User: The target is bacterial ribonuclease HI: MKTEKPVREAVVFSDGASSGNPGPAGIGVVVIIGDKKIVLSEPIGNATNNVAEYSALIRGLETALKQRADAVNIRLDSELIVRQLNGVYRVKNEGLVPLYRKVCALLENFRSYNITHIPRTENSEADSLAKKAVQRVNR

The starting minibinder is: QSEKELKADIEFLTTHIHRNRKLIARIFRILAEAKLSEEERERYMQQIPNIKGLIPELEKIIERKEEKLAQ

Folding the sequences together gives this model.
Amino acid sequence: MKTEKPVREAVVFSDGASSGNPGPAGIGVVVIIGDKKIVLSEPIGNATNNVAEYSALIRGLETALKQRADAVNIRLDSELIVRQLNGVYRVKNEGLVPLYRKVCALLENFRSYNITHIPRTENSEADSLAKKAVQRVNR
Amino acid sequence: QSEKELKADIEFLTTHIHRNRKLIARIFRILAEAKLSEEERERYMQQIPNIKGLIPELEKIIERKEEKLAQ
Repeated sequence: MKTEKPVREAVVFSDGASSGNPGPAGIGVVVIIGDKKIVLSEPIGNATNNVAEYSALIRGLETALKQRADAVNIRLDSELIVRQLNGVYRVKNEGLVPLYRKVCALLENFRSYNITHIPRTENSEADSLAKKAVQRVNR
Repeated sequence: QSEKELKADIEFLTTHIHRNRKLIARIFRILAEAKLSEEERERYMQQIPNIKGLIPELEKIIERKEEKLAQ
């Protein structure tokens, strides 16, 4: 029997940036849910690019849950991370394993999720937010 | 590739197959229980074959790694 409730869907764009690999790093996140658009631009200290990208995704998922999303559509421009999340490519790096596991745990809180690789040109706002966060550290 | 790495890869892939099957079940529940527009219903229905299509690919990878482990 249908519950009559709609599915509250969020779209999450995320990207990480670092000045060096590792180096000063930041994250950019855009969460679109209902009529809201939430943007985050945060430094995360010294990190590799992949750590920054996973950290950005974690913050995006946490934001979507705080906004009470039932379902999340995740858009990333990293082919590696999409392949790792789809199970095609195992996460071996010790620094990434706990972040990967945290993403998986967060995903279990949604009724559904969809992970899509997008071209970098379609992720420009998240990219710009991540780079701005790095610039604030490098000042 | 070491025996330890092959076993870890198999465990990782097996876990993802389980997650994909669980996600498919959750999508069927949404289709059965949620108030959806026609467009929303079509989007959820389209996700099912995309997720299901990954399972045979992951199973093939597991089979190859199991063959190497048996050597």

Expert: All structures and changes in binding described here are predictions, not measurements.

User: What does Q47→H do in the binder's second helix?

Expert: Predicted affinity falls sharply. In the starting design, our parent, Q47 rests against target N114, but with histidine the binder has no reliably modelled position on the target. There are therefore no new contacts to explain the loss.

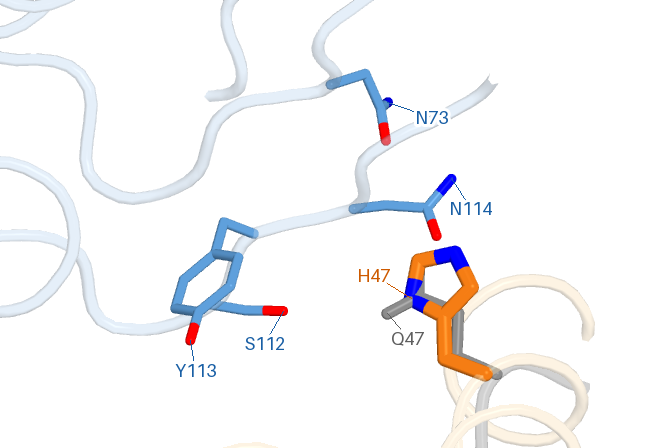
Q47→H, with the old side chain in gray, the new one in orange, and target N73, S112, Y113 and N114 in blue. The close-ups each come from a single predicted structure, whose polar contacts are dashed; some don't hold up in repeat predictions, and the text doesn't count them.

User: And I27→T, in the first helix?

Expert: The calculation disfavors it. I27 only grazes target S112, whereas threonine hydrogen-bonds to it. Binder L36 also meets target V7, and binder Q47 trades its packing against N114 for hydrogen bonds to target S112 and the Y113 backbone. The added polar contacts may not repay the loss of a hydrophobic side chain better suited to a helix.

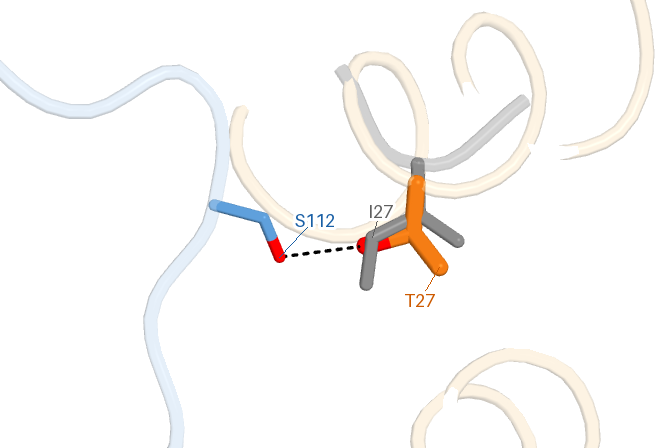
I27→T beside target S112.

User: What about R29→F in the same helix?

Expert: Predicted affinity falls. R29 lies at the fringe of target R111, and phenylalanine finds no lasting partner. The contacts explain little, though an aromatic ring left in solvent could be a liability.

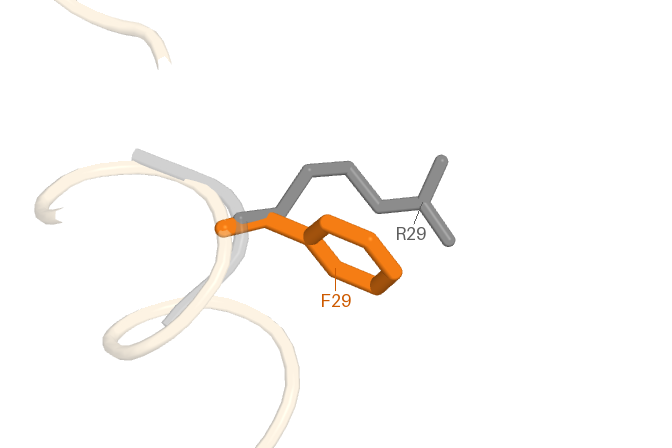
R29→F, with no target residue near enough to draw.

User: How does A8→L fare, early in the first helix?

Expert: Predicted affinity rises, and this mutant becomes the parent. Alanine hardly reaches target R90, while leucine packs against it, plausibly using the hydrocarbon stretch of the arginine. That seems to outweigh a lost hydrogen bond from binder H16 to the backbone of target G87.

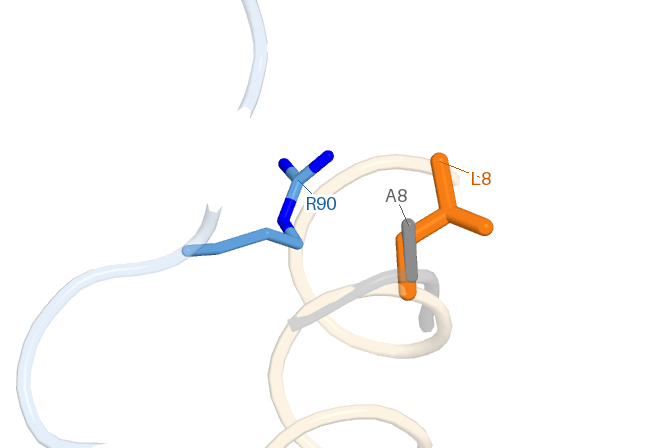
A8→L beside target R90.

User: What happens with I30→Q, late in that helix?

Expert: It is strongly disfavored by the calculation. I30 lies against target R111, and the glutamine mutant yields no dependable complex. A nonpolar contact may be important here, which an amide would replace poorly.

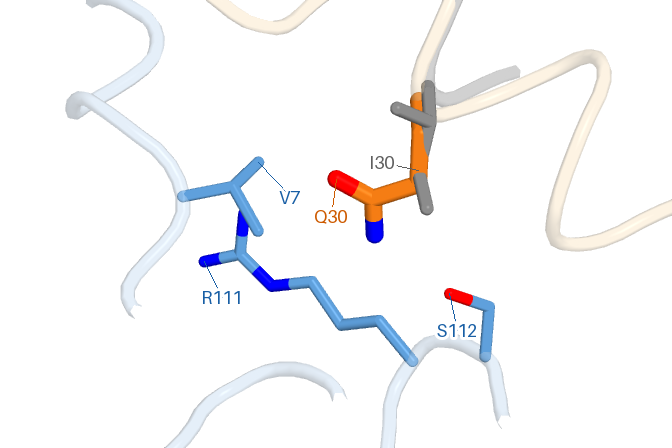
I30→Q with target V7, R111 and S112.

User: What does Q47→H do now that the parent carries L8?

Expert: Predicted affinity falls here too. This time the complex can be modelled, and histidine sits against target N114 just as glutamine does. The contacts do not reveal why glutamine is preferred in both backgrounds.

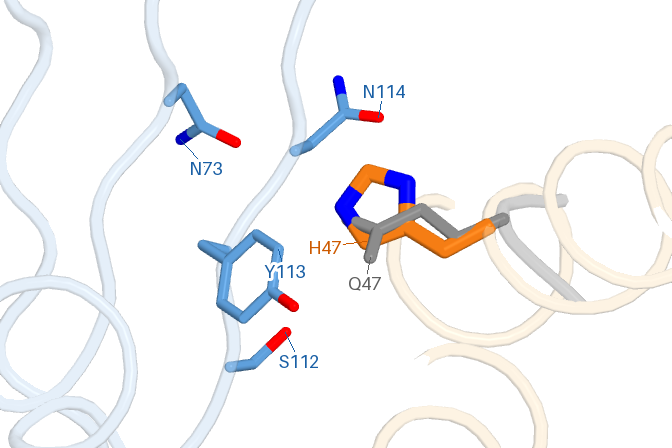
Q47→H among target N73, S112, Y113 and N114.

User: And R19→M, midway along the first helix?

Expert: The calculation favors it, so M19 joins L8 in the parent. Both arginine and methionine pack against target C104, but methionine may suit that nonpolar contact better because it brings no charge. Binder H16 also gains packing with target L85, and binder Q47 a hydrogen bond to the backbone of target Y113.

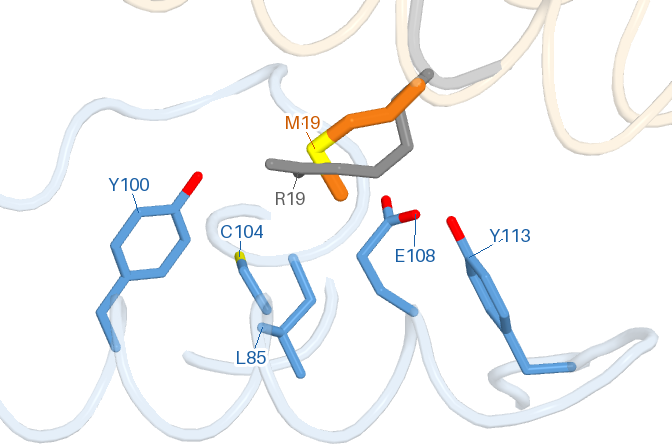
R19→M with target L85, Y100, C104, E108 and Y113.

User: How about I30→E?

Expert: Predicted affinity falls steeply. As with glutamine, replacing the isoleucine that leans on target R111 leaves no trustworthy binding arrangement. Glutamate could in principle pair with arginine, so the two results suggest that this site needs hydrophobic packing more than an opposite charge.

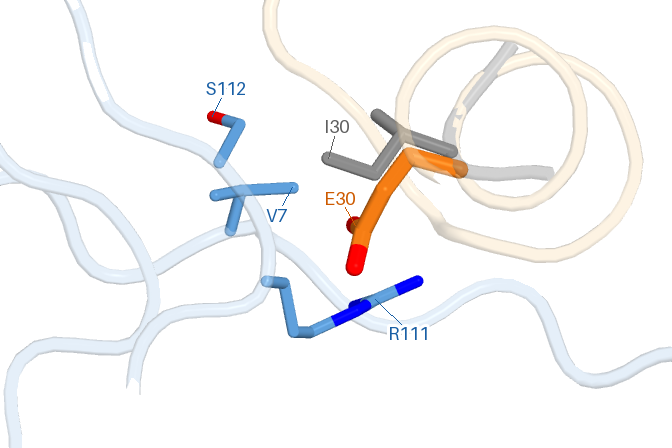
I30→E laid onto the parent's pose, with target V7, R111 and S112.

User: What does A34→G do in the loop between the binder's helices?

Expert: This mutant is disfavored by the calculation. Alanine brushes target E4, K5 and V7, while glycine keeps no stable contact, although binder E33 gains a salt bridge to target R111. Glycine may make the loop too flexible.

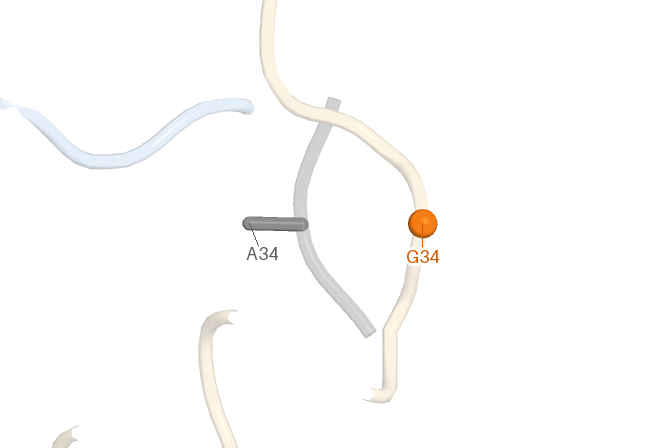
A34→G, with the old binder laid onto the new pose and no target residue close enough to show.

User: And A34→L at the same position?

Expert: Predicted affinity falls. Leucine turns alanine's glancing contacts into packing against target V7 and R111, while binder E33 pairs with R111 and binder L36 reaches V7. These gains do not account for the result; perhaps the loop accommodates the bulk at a cost.

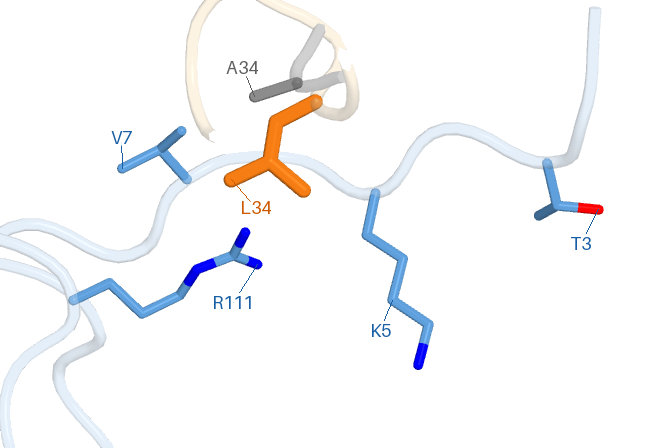
A34→L with target T3, K5, V7 and R111.

User: What comes of F12→V in the first helix?

Expert: The calculation disfavors it. The phenylalanine ring spans target G87, Y89, R90 and Y100, and valine retains only Y100. Binder D9 picks up packing against R90, but that apparently cannot replace the coverage of a broad aromatic side chain.

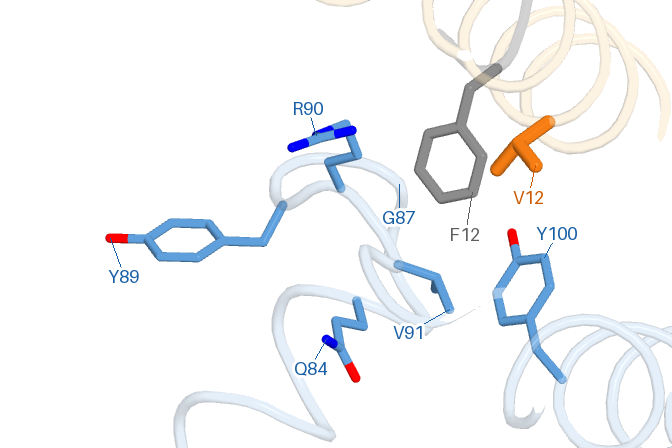
F12→V with target Q84, G87, Y89, R90, V91 and Y100.

User: And Y44→S in the second helix?

Expert: There is a large fall in predicted affinity. Tyrosine hydrogen-bonds to target E9, whereas serine holds on to nothing, and a new contact between binder L36 and target V7 does not compensate. Serine also has a hydroxyl, so the reach or bulk of the ring probably matters.

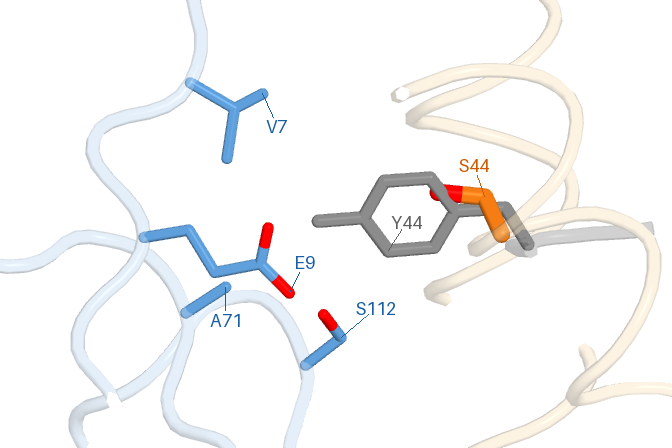
Y44→S with target V7, E9, A71 and S112.

User: How does K22→Q fare in the first helix?

Expert: Predicted affinity is essentially unchanged, and the parent keeps K22. Glutamine gives up lysine's salt bridge to target E108, and binder R26 loses its own bridge to that residue, while binder F12 gains contact with target V91. Either those charge pairs contribute little or the new packing offsets their loss.

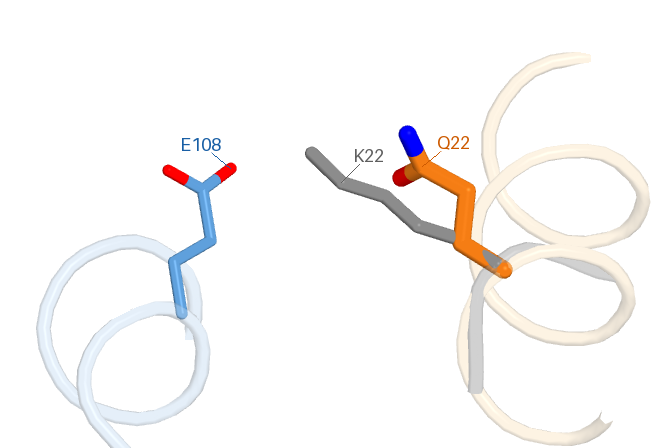
K22→Q beside target E108.

User: What about L13→H, also in the first helix?

Expert: Predicted affinity rises, and H13 is carried forward with L8 and M19. Leucine merely skims target G87, while histidine hydrogen-bonds to its backbone and packs against target V88. A ring able to do both seems well matched to this target loop. Binder L58 also gains contact with G87, although binder M19 loses its packing with target C104, and binder Q47 its bond to the backbone of target Y113.

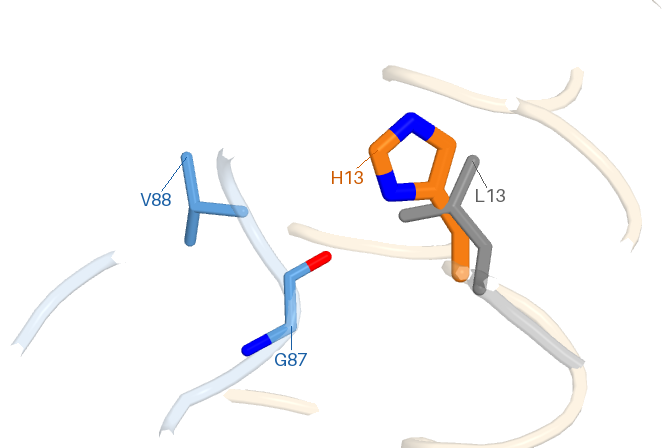
L13→H with target G87 and V88.

User: What does K35→R do in the binder's loop?

Expert: The calculation has no clear preference, so K35 stays. Arginine keeps the packing against target E4 and the backbone-to-backbone hydrogen bond with target K5, though not the packing against K5. A main-chain bond is available to either residue, which may explain the tolerance.

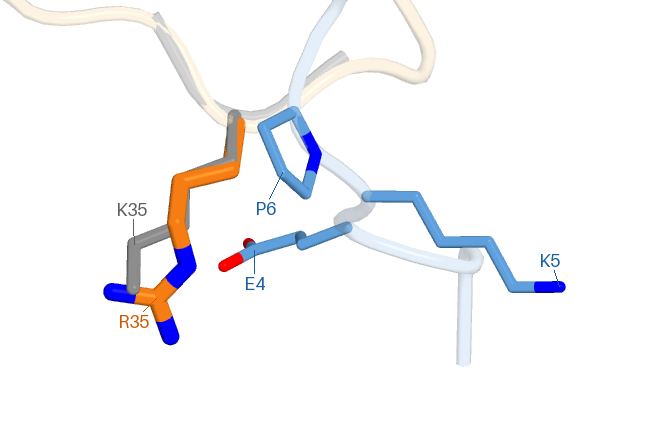
K35→R with target E4, K5 and P6.

User: And A34→S, next to it?

Expert: Predicted affinity holds about level, and the substitution is not kept. Alanine sits just within reach of target K5, V7 and R111, and serine adds a hydrogen bond to R111 without evident benefit. Taken with glycine and leucine, this suggests that the position suits a side chain, but only a small one.

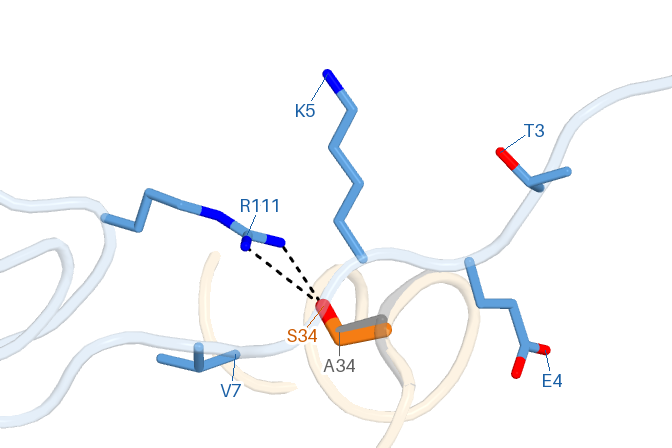
A34→S with target T3, E4, K5, V7 and R111.

User: Which design comes out best, and what does this target want from a binder?

Expert: The best carries A8→L + L13→H + R19→M, with a confidently modelled interface and predicted affinity far above the start. Its sequence is: QSEKELKLDIEFHTTHIHMNRKLIARIFRILAEAKLSEEERERYMQQIPNIKGLIPELEKIIERKEEKLAQ

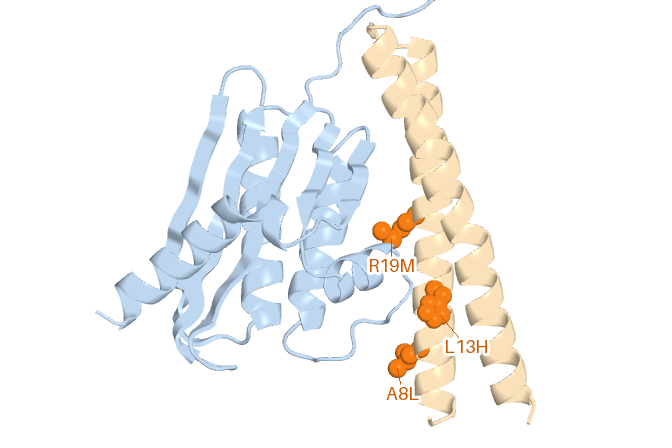
The whole final complex, with the target in pale blue, the binder in pale orange and the side chains that differ from the start as orange spheres.

The predictions favor a first helix that fits closely against the target loop from G87 to V91. That means a hydrophobic side chain such as leucine at binder position 8 against target R90, a broad aromatic at 12 reaching across to target Y100, and histidine at 13 to bond with the G87 backbone. Methionine is favored over arginine at 19, although its contact with target C104 does not persist in the final model. Binder D9, H16, L23 and R26 also line the interface, but no substitution tests them.

Farther along, the calculation favors hydrophobic isoleucine at binder position 30 against target R111, tyrosine at 44 to reach target E9, and glutamine over histidine at 47 beside target N114. It accepts alanine or serine at 34, lysine or arginine at 35, and lysine or glutamine at 22.

The changes to avoid, by these predictions, are polar replacements for binder I27 and especially I30, small residues in place of F12 or Y44, phenylalanine at 29, and glycine or a bulky residue at 34. An extra hydrogen bond or packing contact does not by itself ensure higher predicted affinity.